A minibinder for a Streptomyces LysR substrate-binding domain

Target, a LysR substrate-binding domain-containing protein: MGGLLAMLESREIQLALLWDYHWRRVDDPCLTVTHLIDDPTVLIVARDHRLAGRESVDITELTDENWITRADEHPVADVLARTCQAAGFRPTVSFHAHDYQEAQAMVSIGLGIALAPRPALTNLLSGIEAVSLRPSAPTRRILLARLTERRPTPAESAAEELFREVSRDIEKGYER

Starting binder, 64 residues: MKKRVKKFLREVIEIALDIFENELPIVEISGAFKYDPKKGEGYFVVEDEETLEKFMKEYEKEQQ

Co-folded model of the target and the binder:
Amino acid sequence: MGGLLAMLESREIQLALLWDYHWRRVDDPCLTVTHLIDDPTVLIVARDHRLAGRESVDITELTDENWITRADEHPVADVLARTCQAAGFRPTVSFHAHDYQEAQAMVSIGLGIALAPRPALTNLLSGIEAVSLRPSAPTRRILLARLTERRPTPAESAAEELFREVSRDIEKGYER
Amino acid sequence: MKKRVKKFLREVIEIALDIFENELPIVEISGAFKYDPKKGEGYFVVEDEETLEKFMKEYEKEQQ
């Protein structure tokens, strides 16, 4: 973040692409932020899990579950811990996965349940199901940022509008 | 023109959405865009229409 702000201030770059979650919002008065896409997290469970077939599940229903989470130090690695903490409990993490494909395999054989972002589910294994989280699904925002005190040029404004158009098209593809 | 820019920007957003797969290297497209999936941070050089046109020409060459 600090490096991108310096580059914006020096005019080396004009637009930054960022993301946040509700526990760590991009909230710098030097930046004007445009929201592009929401990327909500879903729950994945084995097809024979008690929660399979549910339209949605509240995180508080999951206090006794065994969890599979990411093994790497990916910037979103603490999404599970943050979500459960907000609901008043600590998750029991039984296994760590190298990527979401490995996590799906572990879920499919009954080792636990996992959180996954919607795009990671493009090739969902047949032995698992995705279940929506309500009302507190952790949701990544994809954001476009510029300096607040600098008026955008016509090219910057046009690029920002095209980003919005493309983002809407992508979201429509997810839902239909 | 406008159609080509939208195609480029779609690719950029799709790359950003892939940040959960941290095998991806730093992505750089024709000097106009750079993205670091480990940091989840990217930026664009789009000061004016001439600069954007230059990058779109380079982008098209990369696709052949």

The binder's first helix lies along the target helix bearing L162, F163, V166 and I170 and reaches toward target H74 and R140. Its second strand pairs with the target strand at Q14 to L17. All structures and binding outcomes here are computed predictions, not measurements. Each trial applies swaps to the working design, the best so far, and is compared with it.

Trial 1, A16D/F20Q, is predicted to bind more weakly. Binder A16 sits against target L17, and binder F20 lies among target H74, V76, Y100 and P117. The variant has no reliable placement, perhaps because both swaps put polar groups into nonpolar contacts.

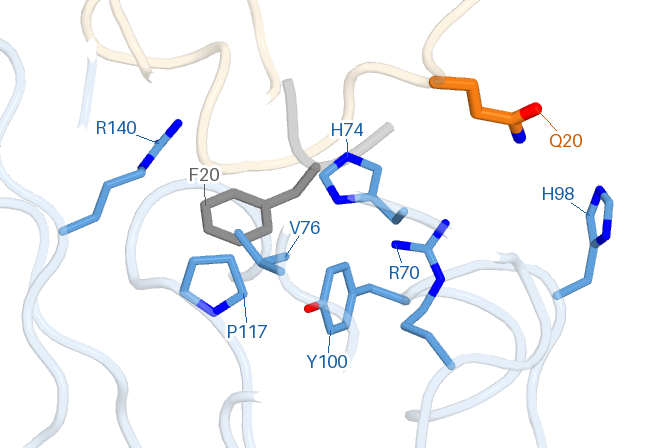
F20Q laid onto the earlier pose near target H74, V76 and Y100, with the old side chain gray, the new one orange and target residues blue. In every panel, a dashed line is a polar contact in that particular model; the text counts only contacts that most of the models share.

In trial 2, E21H/F44Y is predicted to bind more weakly. Binder E21 only grazes the target, while F44 pairs with the target strand and rests its ring on target L15 and F163. A hydroxyl may suit that greasy spot poorly, but the variant's position is too uncertain to tell.

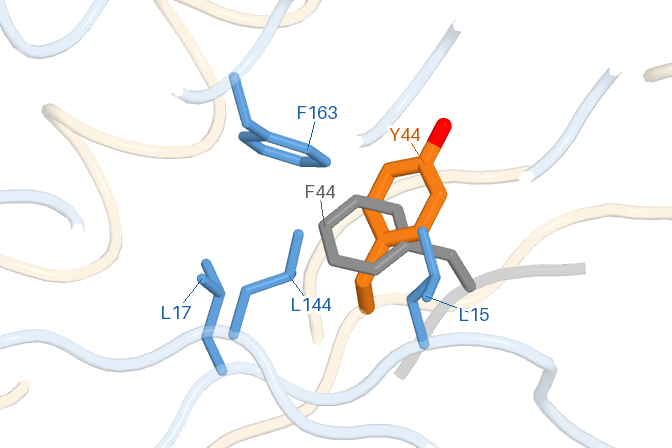
F44Y beside target L15, L17 and F163.

Trial 3, E11K/F55Y/Y59F, is predicted to bind more tightly and becomes the working design. Position 11 is in the binder's first helix, and 55 and 59 are in its second. None keeps a steady hold on the target before or after, so contacts do not explain the gain.

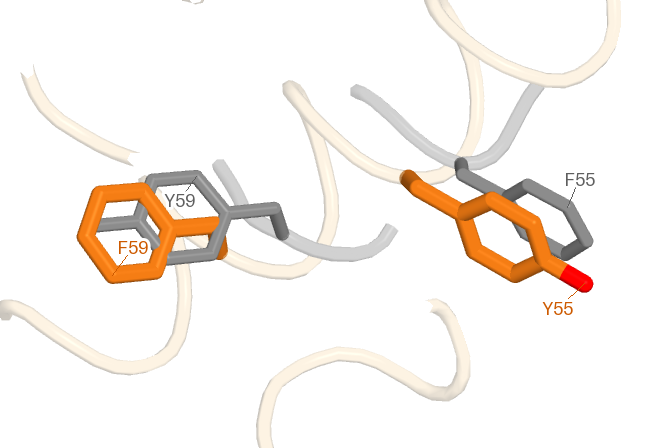
F55Y and Y59F, with no target residue near enough to draw.

With R10H/F20M in trial 4, predicted binding is about the same, and the swaps are not kept. Binder H10 meets target V166 and I170 just as the arginine does. Binder M20 trades the ring's contacts with target H74, V76 and R140 for target W19, which suggests that an aromatic is not essential here.

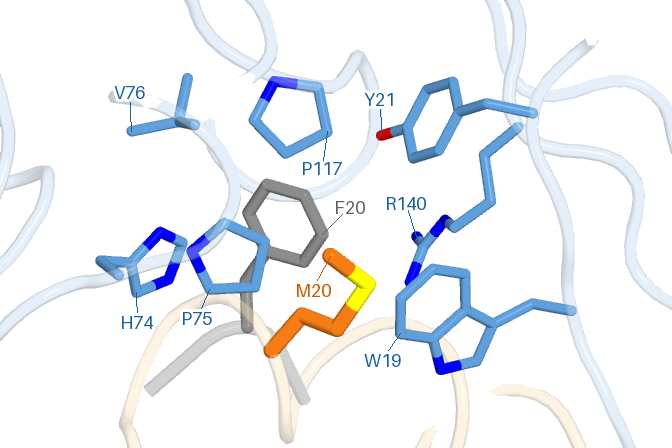
F20M among target W19, H74, V76 and R140.

Trial 5, L9G/L17Q, is predicted to bind more weakly. Binder L9 covers target L162 and F163, which glycine scarcely reaches, and binder K2 and K6 also let go of L162. Binder Q17 keeps the leucine's contacts with target D39, P119 and I142 and adds hydrogen bonds to D39 and Y174. These may be too little to offset lost nonpolar surface and a helix loosened by glycine.

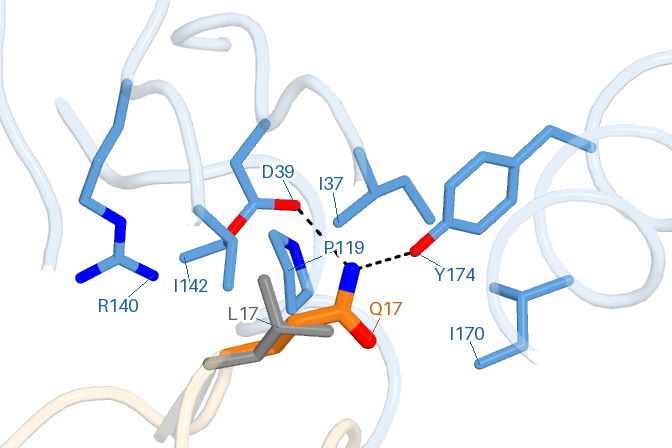
L17Q near target D39, P119, I142 and Y174.

F44L/V46A, trial 6, is predicted to bind much more weakly. Binder F44 and V46 together cover target L15, with F44 extending to F163 and V46 to A155, E156 and A159. No dependable complex emerges, plausibly because two smaller side chains leave this patch underfilled.

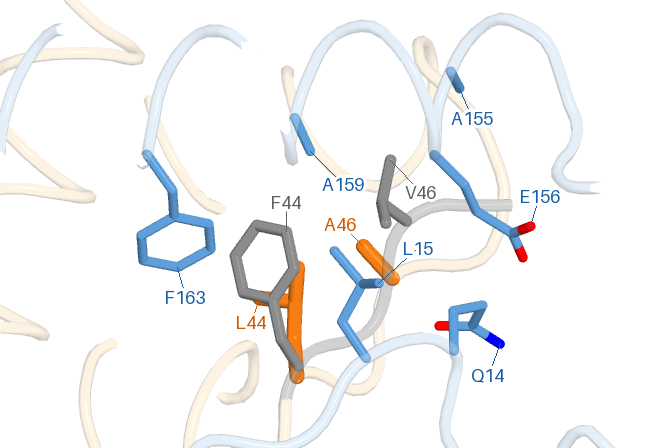
F44L and V46A by target L15, A155, A159 and F163.

In trial 7, V12F/E41V is predicted to bind much more weakly. Binder V12 touches target F163 from the helix, and E41 lies against target L18 from the strand. The variant finds no settled position. A bulky ring could crowd the helix contact, or valine could fit worse than the longer glutamate.

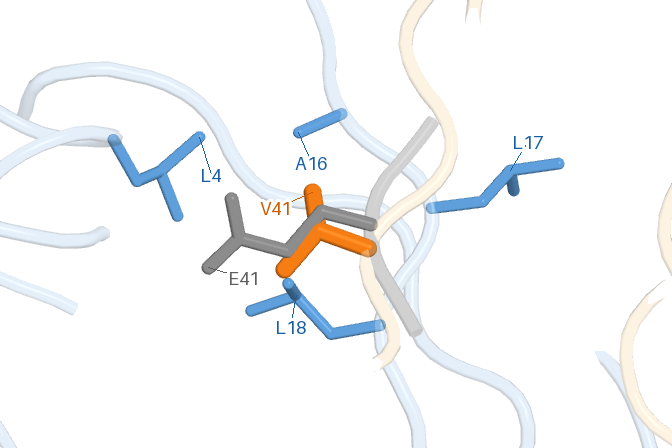
E41V next to target L4 and L18.

Trial 8, E21Q/D48E, is also predicted to bind much more weakly, despite the modest chemical changes. In the working design, binder E21 forms a salt bridge with target R70, while loop residue D48 just brushes target A155. Losing the charge pair is a possible cause, though no trustworthy structure confirms it.

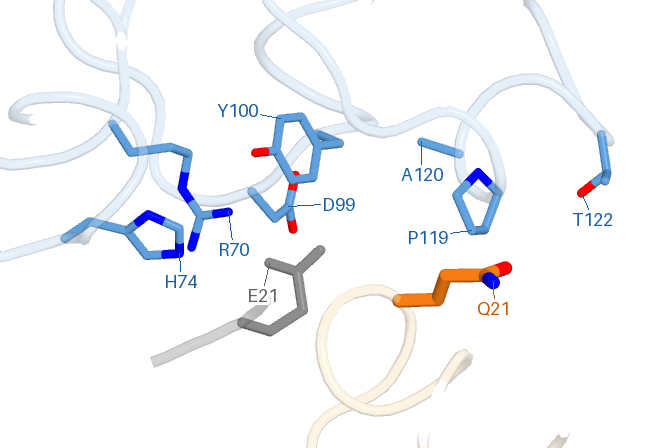
E21Q laid onto the earlier pose near target R70, H74 and D99.

For trial 9, I13T/A16D/F33M is predicted to bind much more weakly. Binder I13 nestles among target F163, V166, S167 and I170, binder F33 contacts target L17, and binder A16 lies close to that same leucine. The variant cannot be placed with confidence. Added polarity and a lost ring may together spoil this hydrophobic surface.

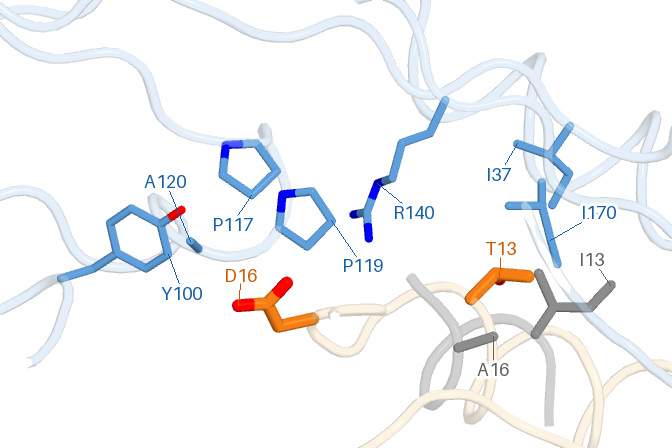
I13T and A16D with target P117, P119, R140 and I170.

L17E/E41D, trial 10, is predicted to bind much more weakly, and its placement is unresolved. Binder L17 sits against target D39, P119 and I142, so glutamate would bring a like charge beside D39. The shorter aspartate at binder 41 may also reach target L18 less well.

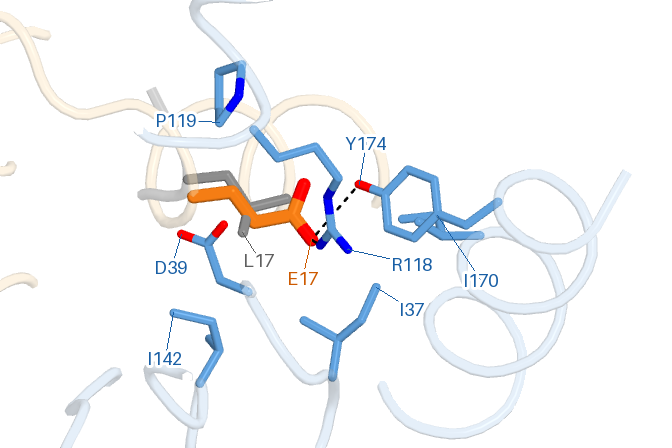
L17E near target D39, P119 and I142.

Trial 11, L17V/I19F/D48E, is predicted to bind more weakly. Binder V17 still meets target P119 and I142 but loses D39, F19 gains contact with target P75 and R140, and E48 remains marginal. Binder F20 and K39 add backbone hydrogen bonds to target R70 and W19. The contacts give no clear cause, though valine's shorter reach and poorer helix preference may matter.

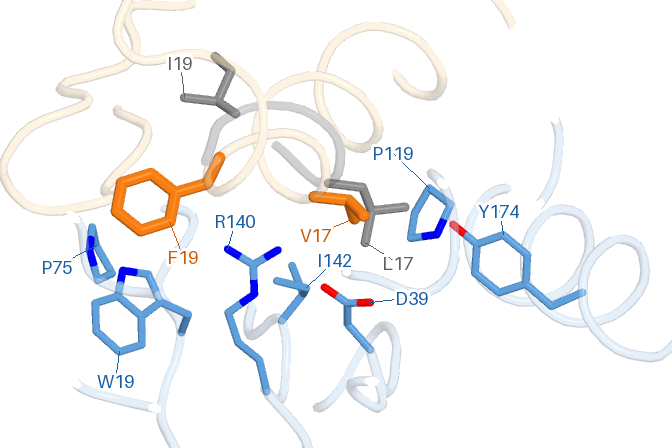
L17V and I19F with target P75, P119, R140 and I142.

In trial 12, I15K/F20L is predicted to bind much more tightly and becomes the working design. Binder 15 has no lasting target contact as either residue. Binder 20 leaves target H74, V76 and R140 for the hydrophobic pair L17 and I142, and the pose shifts. Binder L17 now lies against target F163, V166 and I170, with binder E21 taking its former place by P119. Binder L9 gains target A159 and binder R10 a salt bridge to target E165, while binder K2 and V5 release target L162. The reseated helix probably fits better, but neither swap can be credited alone.

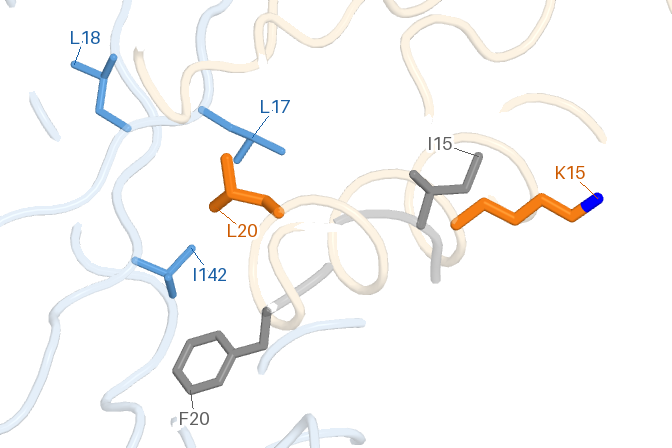
F20L and I15K by target L17, L18 and I142, with the old binder laid onto the new pose.

Trial 13, V46I/E47K, leaves predicted binding essentially unchanged and is not carried forward. Both binder loop positions keep their backbone hydrogen bonds to target Q14, and 47 keeps its bond to T153, which may be why reversing its charge is tolerated. Binder I46 still covers target L15, A155 and E156, though no longer A159.

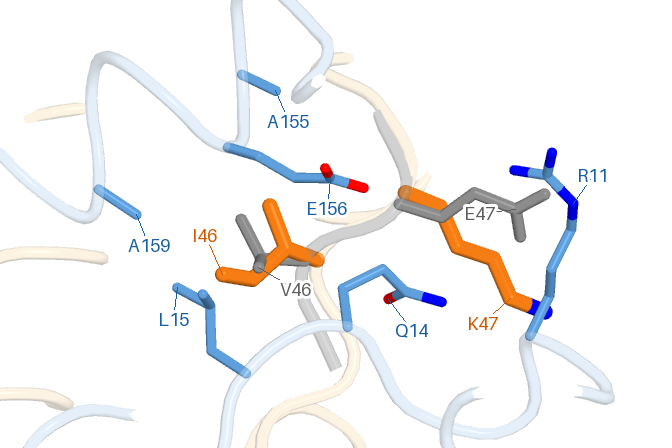
V46I and E47K beside target Q14, L15 and A155.

L20R/E23R/P25R, trial 14, is predicted to bind much more weakly. The pose shifts, and binder R20 gives up target L17 and I142 to skim the surface around P119. Binder R23 loses the glutamate's salt bridges to target R70 and R140 and its hydrogen bond to H74. Binder 25 stays out of steady contact, and E21 loses its hold. Arginine seems ill suited both to the hydrophobic site and to the positively charged one.

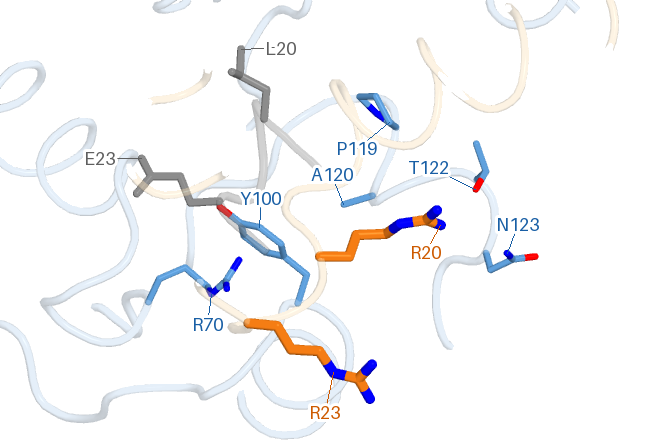
L20R and E23R near target R70, Y100 and P119, with the old binder laid onto the new pose.

In trial 15, L20M/F33Y is predicted to bind much more weakly, with no credible docked structure. Binder L20 and F33 both lean on target L17. Methionine is tolerated at 20 in trial 4, but in a different pose, so the loss may reflect either a need for leucine's shape here or the added hydroxyl at 33.

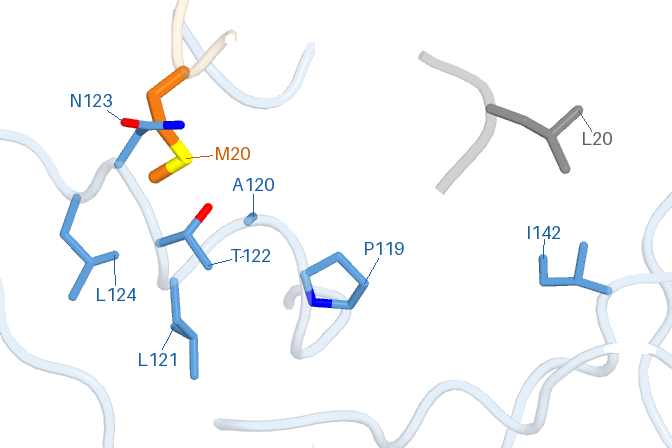
L20M laid onto the earlier pose near target P119 and I142.

Trial 16, G40E/G42L/V46T, is predicted to bind much more weakly. The backbones of binder G40 and G42 hydrogen bond to target W19 and L17, and V46 covers target L15. The variant's position is indeterminate. Side chains in place of the glycines could obstruct strand pairing, and threonine makes a nonpolar contact more polar.

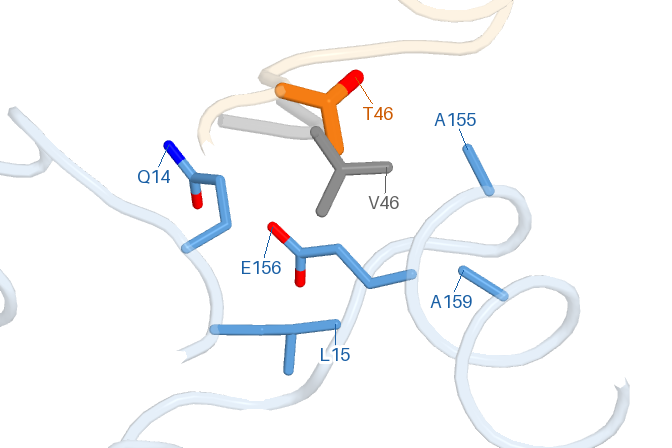
V46T beside target L15, A155 and A159.

The best design overall comes from trial 12 and carries E11K/I15K/F20L/F55Y/Y59F. It is predicted to bind much more tightly than the start, with a confidently modelled interface.

Final binder: MKKRVKKFLRKVIEKALDILENELPIVEISGAFKYDPKKGEGYFVVEDEETLEKYMKEFEKEQQ

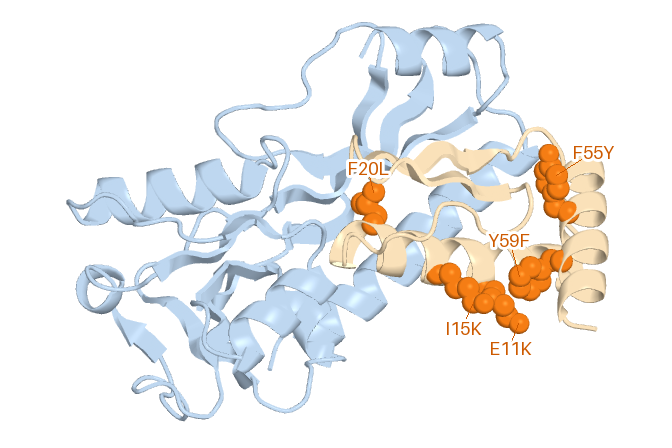
The final complex, with the target pale blue, the binder pale orange and side chains that differ from the start as orange spheres.

The predictions favor a hydrophobic helix face beside a paired strand, although every trial combines swaps and single-position preferences are inferred. On the helix, binder L9, I13 and L17 cover the target from A159 to I170, and L20 meets target L17 and I142. On and near the strand, the favored residues are glycine at binder 40 and 42, phenylalanine at 33 and 44, and valine or isoleucine at 46, with binder Y43 against target L4, M7 and I13. Around the edge, binder E23 pairs with target R70 and R140, binder R10 pairs with target E165 and D169, and binder E21 hydrogen bonds to target Y174. The changes to avoid are shrinking the hydrophobic contacts or making them polar, adding bulk at the strand glycines, and turning positive charge toward the target's arginines.